Designing a minibinder against a Nocardioides iriomotensis NUDIX protein

The target is a NUDIX domain-containing protein from Nocardioides iriomotensis.

Target sequence: MRPCSPTADERPRRVRRVTRPPAPLRLRPAVRVVLVDPDERVLSMRWMLADGDSVWGMPGGGIEPGETHVDAVRRELREEVGLDLEPAEIGPCVAHRTHVFDIGEPWDGQEEWFYLARVPAFEPRGELDDDALAAEGIVEVRWQTPAELHAIPTDGPLRLRAGAAAFTERLVRDGHPASPVELDF

Starting binder sequence: MEKMVKSVLKGLRAMGMDLEEMKEALEDKVERLKDVRDYPEMVPNESNRKGLPDLIELKEESLKEVKRQM

Predicted structure:
Amino acid sequence: MRPCSPTADERPRRVRRVTRPPAPLRLRPAVRVVLVDPDERVLSMRWMLADGDSVWGMPGGGIEPGETHVDAVRRELREEVGLDLEPAEIGPCVAHRTHVFDIGEPWDGQEEWFYLARVPAFEPRGELDDDALAAEGIVEVRWQTPAELHAIPTDGPLRLRAGAAAFTERLVRDGHPASPVELDF
Amino acid sequence: MEKMVKSVLKGLRAMGMDLEEMKEALEDKVERLKDVRDYPEMVPNESNRKGLPDLIELKEESLKEVKRQM
């Protein structure tokens, strides 16, 4: 339990005392990248989940030991979609997210850093063949407009997380924000 | 719930854990998840911890099942 006294009231609120400080979360560090083409489409990926549902999201993945975030973005894009970006083409972080969910041991959740790059249109074909993509659960890669993203349901068996379409649309419209956005989805 | 518990145990076995290792991992996981429940500032945006009660329940039921098999 932790004492909480954010006001002038000195009396303790209901708190649970702890005999040790809580351990930090074990968060899998990951990058995501919003790729925008000249027609204001974004490159999306669809992941098949264990229960048979699928979720749309952005290219990216875990940061490997010894990599910077830029290193991880470059590696993931080559592997998943065949795009070779120079470090200078990957701008500053645009968003950050911490999410607690069942991602598997040893992790308690994931910490994601989002990046934005404007790129020419291209046909996604990465170093991972269809079997390797499927082994990561990736079953579709598609250019989609913000309007198409908004049309994807936010619940049910084939979905995009609520808030993602609006966030993506703002990046496409406005470019890099003044500082990274802490995502609430 | 039985299906989800079986999936949790299958995943731990696939990592090469025996029952004692699985018990210790799940005990640690439950403790850490309850810390987030009790100290929500660890994940300050509520939607990013929205499934926490169900996740705690899943890991607690998984722990019970491991103990039953021991």
């Amino acid at each position: 339990m932790r004492p909480c006294s954010p006001t002038a009231d000195e009396r303790p609120r209901r708190v649970r005392r702890v005999t040790r400080p809580p351990a930090p979360l074990r968060l899998r560090p990951a990058v995501r990248v919003v790729l925008v083409d000249p027609d204001e489409r974004v490159l999306s990926m669809r992941w098949m989940l264990a229960d048979g549902d699928s979720v749309w999201g952005m290219p990216g993945g875990g940061i490997e030991p010894g990599e910077t975030h830029v290193d991880a973005v470059r590696r993931e894009l080559r592997e998943e979609v065949g795009l070779d970006l120079e470090p200078a083409e990957i701008g500053p972080c645009v968003a950050h997210r911490t999410h607690v969910f069942d991602i598997g041991e040893p992790w308690d959740g994931q910490e994601e850093w989002f990046y934005l790059a404007r790129v020419p249109a291209f046909e996604p074909r990465g170093e991972l063949d269809d079997d390797a993509l499927a082994a990561e659960g990736i079953v579709e890669v598609r250019w989609q407009t913000p309007a198409e993203l908004h049309a994807i349901p936010t619940d049910g068996p084939l979905r995009l997380r609520a808030g993602a379409a609006a966030f993506t649309e703002r990046l496409v419209r406005d470019g890099h924000p003044a500082s990274p956005v802490e995502l609430d989805f | 719930m039985e299906k989800m518990v079986k999936s949790v145990l299958k995943g731990l076995r696939a990592m090469g854990m025996d029952l004692e290792e699985m018990k210790e991992a799940l005990e640690d996981k439950v403790e850490r998840l309850k810390d987030v429940r009790d100290y929500p500032e660890m994940v300050p945006n509520e939607s990013n911890r929205k499934g926490l009660p169900d996740l705690i329940e899943l890991k607690e039921e998984s722990l019970k099942e491991v103990k039953r098999q021991m």

All structures and binding outcomes described here are computational predictions, and none has been measured.

The first design combines Glu31→Thr, Tyr39→His and Asn45→Lys. Its predicted affinity is higher than that of the starting binder, so it becomes the template, the best design so far and the one on which further mutations are made. In the binder's loop, Lys45 gives up the asparagine's hydrogen bond to the backbone of target Leu183 but lies against target Glu182 and Asp184, acidic neighbors that should suit a positive charge. His39 rests on target Pro22 as the tyrosine did, while Thr31 loses a salt bridge to target Arg20. The gain cannot be assigned to any one mutation.

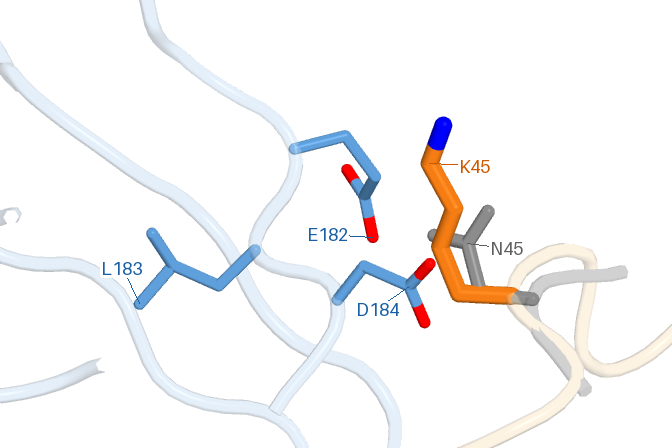
Asn45→Lys beside target Glu182, Leu183 and Asp184, with the old side chain gray, the new one orange and target residues blue. Dashes in these pictures mark polar contacts in a single prediction; only those that persist from model to model count as bonds in the text.

Arg32→Lys, in the binder's second helix, is predicted to weaken affinity, and the template is kept. Both side chains form a salt bridge with target Asp108. The lysine avoids the arginine's close approach to the like-charged target Arg26, but also stops packing against it and touches target Ala23 instead. Relieving that repulsion is apparently not enough, and the broad, flat end of arginine may fill the space better.

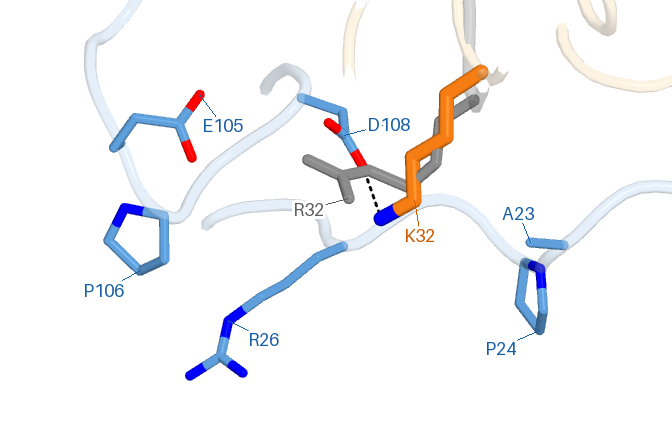
Arg32→Lys with target Ala23, Arg26 and Asp108.

Compared with the template, Arg32→Tyr is predicted to bind better, and it is carried forward. The salt bridge to target Asp108 disappears and the binder shifts its pose. The tyrosine packs against target Pro22, Ala23 and Leu25 and hydrogen bonds to the backbone from Ala23 through Leu25. A proline-rich loop offers both nonpolar surface and free backbone groups, so a ring tipped with a hydroxyl probably suits it better than either basic residue. In the new pose, binder Val36 also reaches target Pro22, and binder His39 reaches target Pro21.

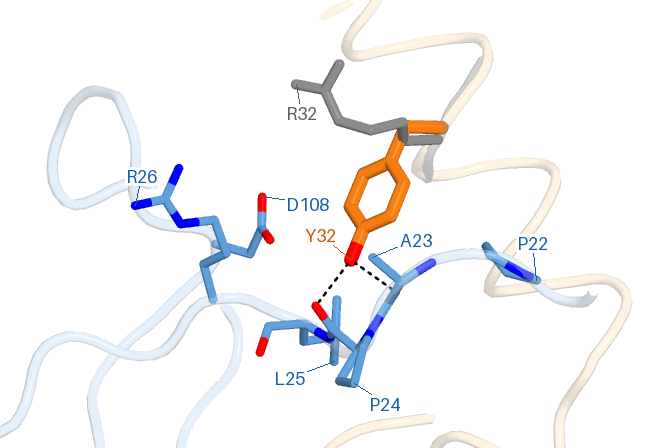
Arg32→Tyr with target Pro22 to Arg26 and Asp108, the old binder overlaid on the new pose.

The Lys3→Ala variant has about the same predicted affinity as the template and is not adopted. Lys3, in the binder's first helix, lies against target Asp51, whereas alanine only grazes Asp51 and its neighbor Ala50. This contact seems to contribute little, despite the opposite charges.

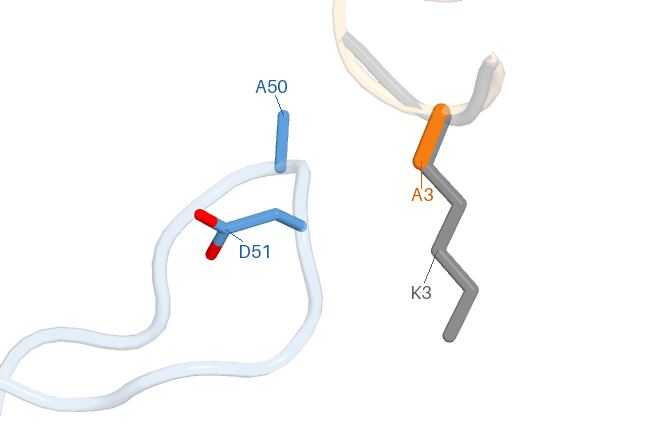
Lys3→Ala near target Ala50 and Asp51.

Together, Lys3→Leu, Val8→Leu, Leu33→Phe and Ser47→Asp are predicted to weaken affinity greatly. The variant has no reliable bound structure, so only the template's contacts can guide an explanation. There, binder Ser47 hydrogen bonds to target Asp184, and an aspartate in its place would bring two negative charges together. Binder Val8 and Leu33 hardly reach the target, but enlarging them could disturb the packing of the binder's own helices.

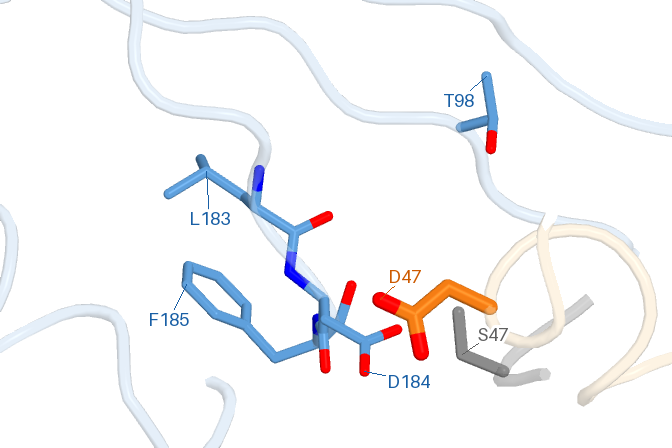
Ser47→Asp with target Thr98 and Leu183 to Phe185, overlaid on the template's pose.

Against the template, a design carrying Lys29→Asn, Val36→Ile, Lys45→Val and Leu58→Phe is expected to bind far worse. Again its placement on the target is uncertain. In the template, binder Lys29 forms salt bridges with target Glu105 and Asp108, and binder Lys45 pairs with target Glu182 and hydrogen bonds to the Leu183 backbone. Removing both charges is a plausible cause, although the larger side chains at binder positions 36 and 58 may also contribute.

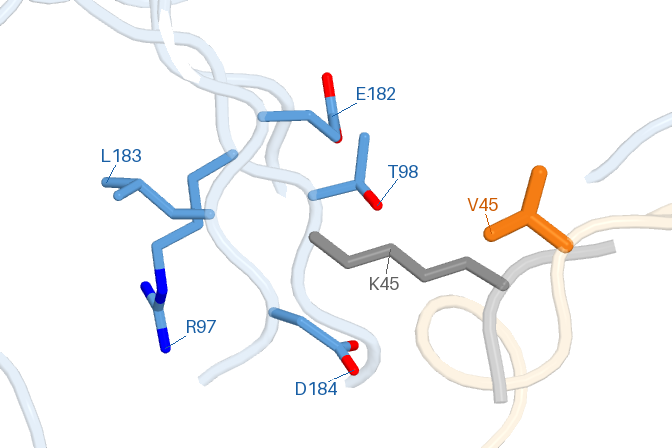
Lys45→Val with target Thr98 and Glu182 to Asp184, overlaid on the template's pose.

The variant with Ser7→Pro, Lys29→Asn, Leu55→Val and Leu58→Gln has much lower predicted affinity than the template, and no dependable binding mode. Besides removing the Lys29 charge, it alters two leucines in the binder's third helix: Leu55 lies across target Val100, Phe101, Asp102 and Asp108, and Leu58 rests on Asp102. Valine has less reach and glutamine is more polar. Proline may also disrupt the binder's first helix, since it cannot donate a backbone hydrogen bond.

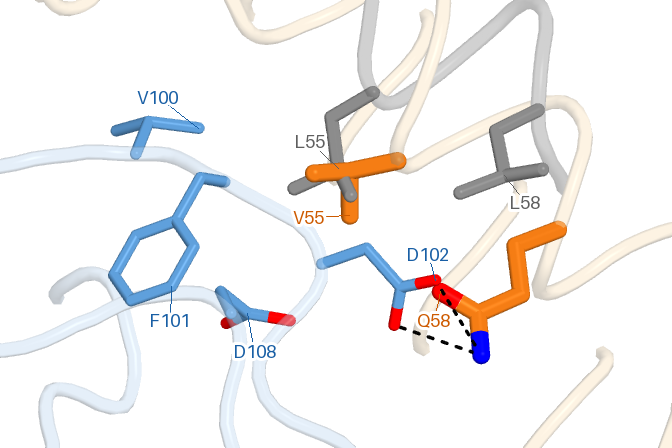
Leu55→Val and Leu58→Gln with target Val100, Phe101, Asp102 and Asp108.

The combination of Lys3→Arg, Leu12→Ile, Leu33→Phe and Leu55→Arg is predicted to reduce affinity sharply, leaving no trustworthy model of the complex. Arginine at binder position 55 might seem a good partner for target Asp102 and Asp108, but the leucine it replaces also covers the nonpolar target Val100 and Phe101, where a bulky charge may fit poorly. Leu33→Phe has now appeared in two unfavorable designs, though neither isolates its effect.

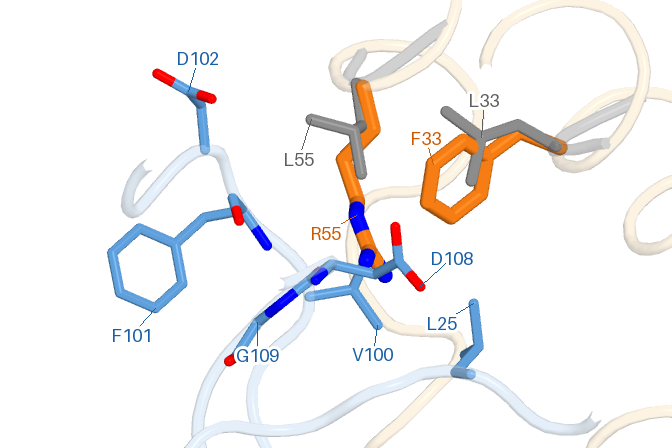
Leu55→Arg and Leu33→Phe with target Leu25, Val100 to Asp102 and Asp108, overlaid on the template's pose.

Relative to the template, Asn48→Ile is predicted to bind about equally well, and the asparagine stays. Binder Asn48 hydrogen bonds to target Thr98 and packs against Thr98 and Val100 on a target strand. Isoleucine loses the hydrogen bond but keeps the packing and extends it to target Leu25, while binder Ser47 finds a hydrogen bond to the Thr98 backbone. These additions appear to offset the loss.

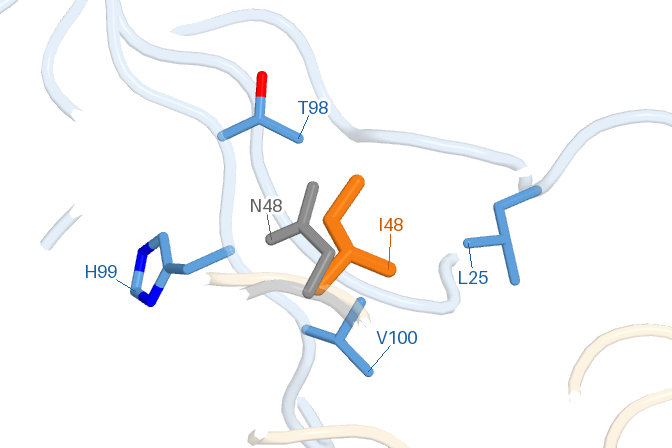
Asn48→Ile with target Leu25, Thr98, His99 and Val100.

With Leu12→Ala, Asn48→Thr and Lys59→Leu, predicted affinity falls far below that of the template. Binder Thr48 keeps a hydrogen bond to target Thr98 but loses the packing that asparagine and isoleucine both provide. Binder Leu59 makes no lasting contact, whereas the lysine formed salt bridges with target Asp102 and Glu105, and binder Ala12 loses a marginal contact with Glu105. The lost charge pairing and packing are likely causes, but their shares cannot be separated.

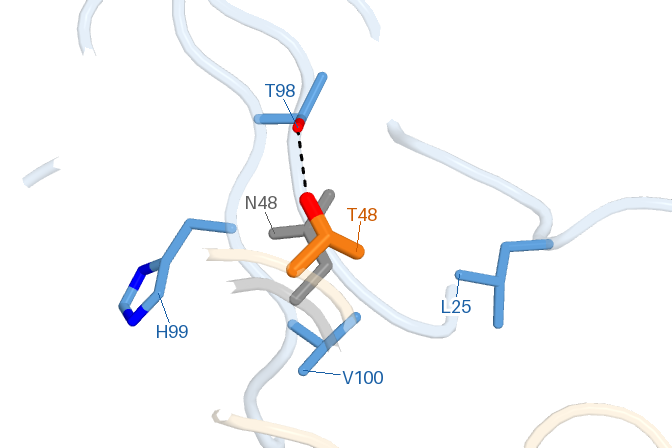
Asn48→Thr with target Leu25, Thr98, His99 and Val100.

Lys29→Ser is predicted to weaken affinity severely. The lysine forms salt bridges with target Glu105 and Asp108 and hydrogen bonds to the backbone of target Pro106, while the short, neutral serine only brushes target Arg26 and Glu105. The effect spreads along the second helix, as binder Tyr32, Asp35 and Val36 all lose their packing on target Pro22. This single mutation suggests that Lys29 anchors the helix, which would also help explain the two designs containing Lys29→Asn.

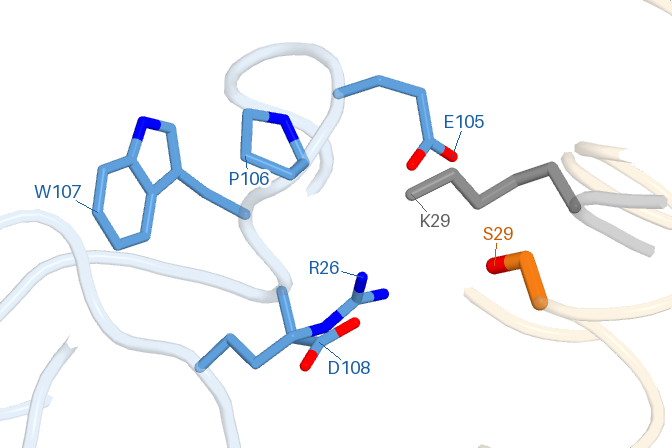
Lys29→Ser with target Arg26 and Glu105 to Asp108.

Compared with the template, the design with Val8→Met, Tyr32→Phe, Leu33→Gln and His39→Tyr is expected to bind much more weakly, and it cannot be placed on the target with confidence. Phenylalanine keeps the ring at binder position 32 but lacks the hydroxyl needed to hydrogen bond to the target backbone from Ala23 to Leu25. That loss is a reasonable suspect, although the other mutations prevent a clean test, and a polar Gln33 could also unsettle the binder's fold.

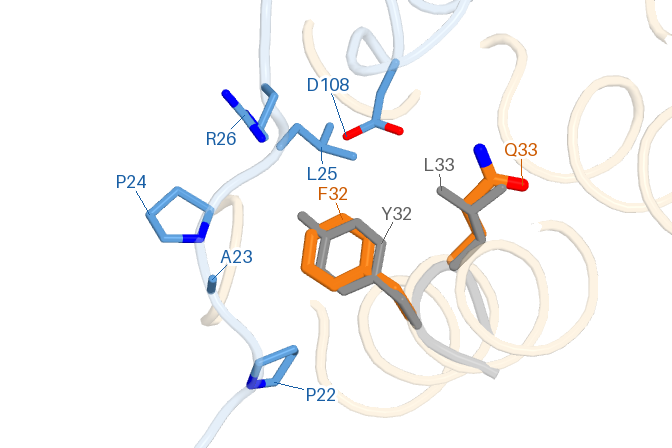
Tyr32→Phe and Leu33→Gln with target Pro22 to Arg26 and Asp108, overlaid on the template's pose.

The Val36→Phe variant has lower predicted affinity than the template. Binder Val36 fits against target Pro22 and Leu25, while the larger ring lies along target Ala23, Pro24 and Leu25. Binder Tyr32, one helical turn away, loses its packing on Pro22 and Ala23 and its hydrogen bond to the Ala23 backbone, bonding to target Asp108 instead. The two rings seem to compete for the same stretch of loop.

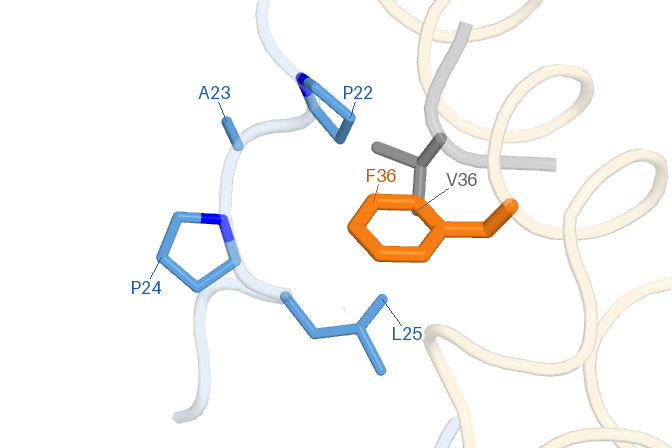
Val36→Phe with target Pro22, Ala23, Pro24 and Leu25.

Together, Lys3→Ala, Met42→Leu, Ser47→Asn and Pro53→Lys are predicted to improve affinity, and this design becomes the template. In the binder's loop, Leu42 settles on target Pro22, whereas methionine touched Pro21 and Pro24. Binder Asn47 loses the serine's hydrogen bond to target Asp184, but binder Asn48 gains hydrogen bonds to the backbone of target Thr98 and Val100. Binder Leu55 loses its packing on target Val100 and Phe101. Position 53 makes no steady contact with either side chain, though removing a proline may regularize the third helix. Lys3→Ala made little difference alone, so the gain probably comes from among the other mutations.

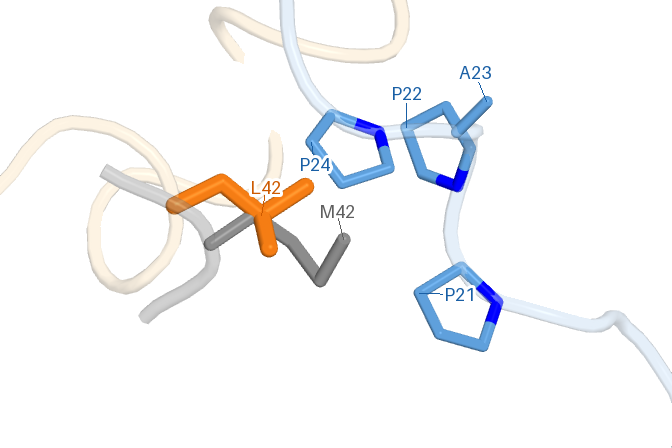
Met42→Leu with target Pro21, Pro22, Ala23 and Pro24.

Against this template, the design with Ala3→Gly, Leu55→Met, Leu58→Ile and Lys59→Ala is predicted to bind far worse. Binder Met55 reaches more of the target than leucine, adding Val100 and Phe101, but Ile58 draws back from target Asp102 and Gly3 makes no steady contact. Ala59 loses the salt bridges to target Asp102 and Glu105, and binder Lys29 loses its own to target Asp108. Both designs lacking Lys59 fare badly, which suggests that its charge matters, although neither changes it alone.

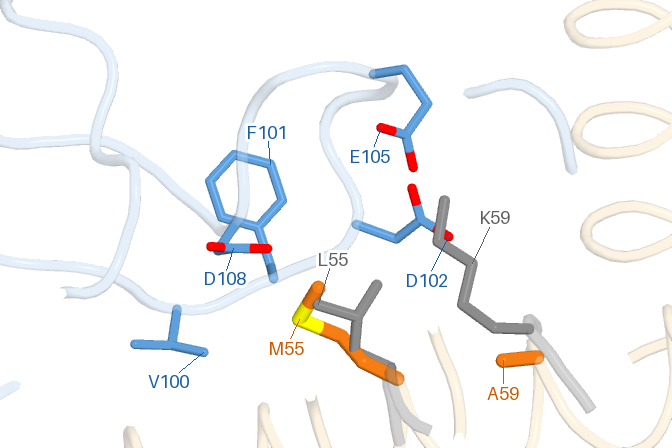
Leu55→Met and Lys59→Ala with target Val100 to Asp102, Glu105 and Asp108.

The variant with Tyr32→Val, Asn48→Val and Leu55→Lys has much lower predicted affinity than the template. Binder Val32 makes none of the tyrosine's contacts, and binder Val36 and His39 lose their packing on target Pro22 and Pro21, respectively. Binder Val48 still packs against the target strand, but its side chain cannot hydrogen bond to it. Binder Lys55 gains hydrogen bonds to the backbone of target Phe101 and Trp107, which apparently do not compensate. The loss of Tyr32 is a likely contributor.

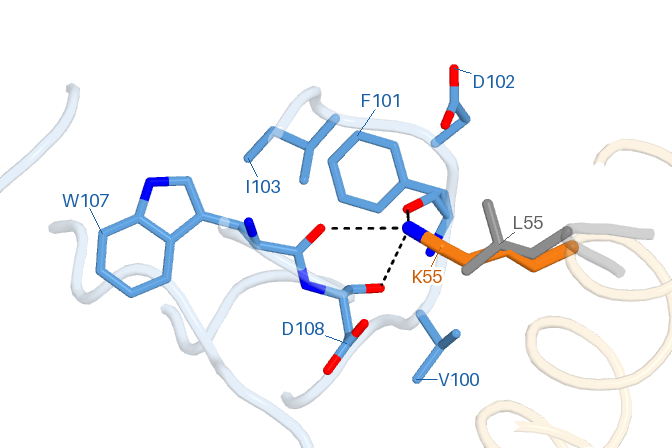
Leu55→Lys with target Val100 to Ile103, Trp107 and Asp108.

The combination of Ala3→Glu, Asp35→Tyr and Leu52→Phe is predicted to weaken affinity greatly. Binder Tyr35 extends the aspartate's contact with target Pro22 to Pro21, and Phe52 lies more firmly against target Leu25 and Val100 than leucine did. However, binder His39 loses both prolines and Val36 loses target Leu25, so the new rings may displace existing contacts. Binder Glu3 only grazes target Ala50, and its charge may be unwelcome near target Asp51.

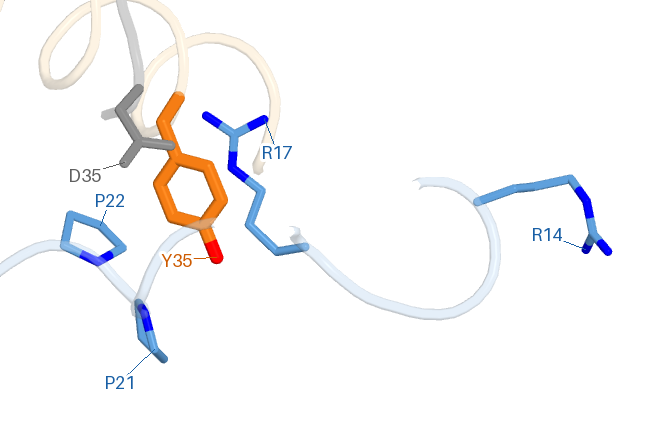
Asp35→Tyr with target Arg14, Arg17, Pro21 and Pro22.

The best design overall carries Lys3→Ala, Glu31→Thr, Arg32→Tyr, Tyr39→His, Met42→Leu, Asn45→Lys, Ser47→Asn and Pro53→Lys. It is predicted to bind far better than the starting binder, with a confidently modelled interface.

Final binder sequence: MEAMVKSVLKGLRAMGMDLEEMKEALEDKVTYLKDVRDHPELVPKENNRKGLKDLIELKEESLKEVKRQM

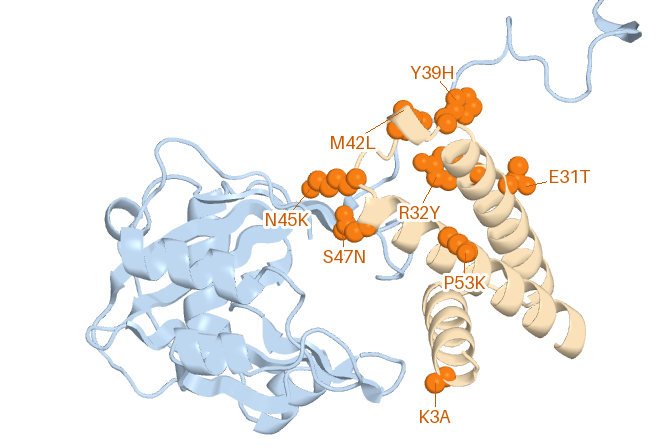
The final complex, with the target pale blue, the binder pale orange and side chains that differ from the start shown as orange spheres.

The predictions favor a binder that combines close packing on the target's proline-rich loop with lysines facing its acidic residues. The stretch from target Pro21 to Leu25 is best served by tyrosine at binder position 32, supplying both a ring and hydrogen bonds, with a compact valine at 36 and His39 and Leu42 alongside. The acidic patch of target Asp102, Glu105 and Asp108 favors a long, positive side chain at binder position 29 and probably at 59, with leucines at 55 and 58 packing nearby.

Along the target strand from Thr98 to Val100, the models favor a residue at binder position 48 that packs closely, either asparagine with its hydrogen bonds or, in the one background tested, isoleucine. Binder Lys45 complements target Glu182, although its benefit is never isolated, and position 3 appears to need no more than alanine. The predictions argue most clearly against replacing Lys29 with a short, neutral residue or crowding Tyr32 with a ring at 36. From combined mutations alone, they also caution against losing the Tyr32 hydroxyl or the Lys59 charge, adding bulk at binder positions 33, 35 and 52, and placing an acid beside target Asp184.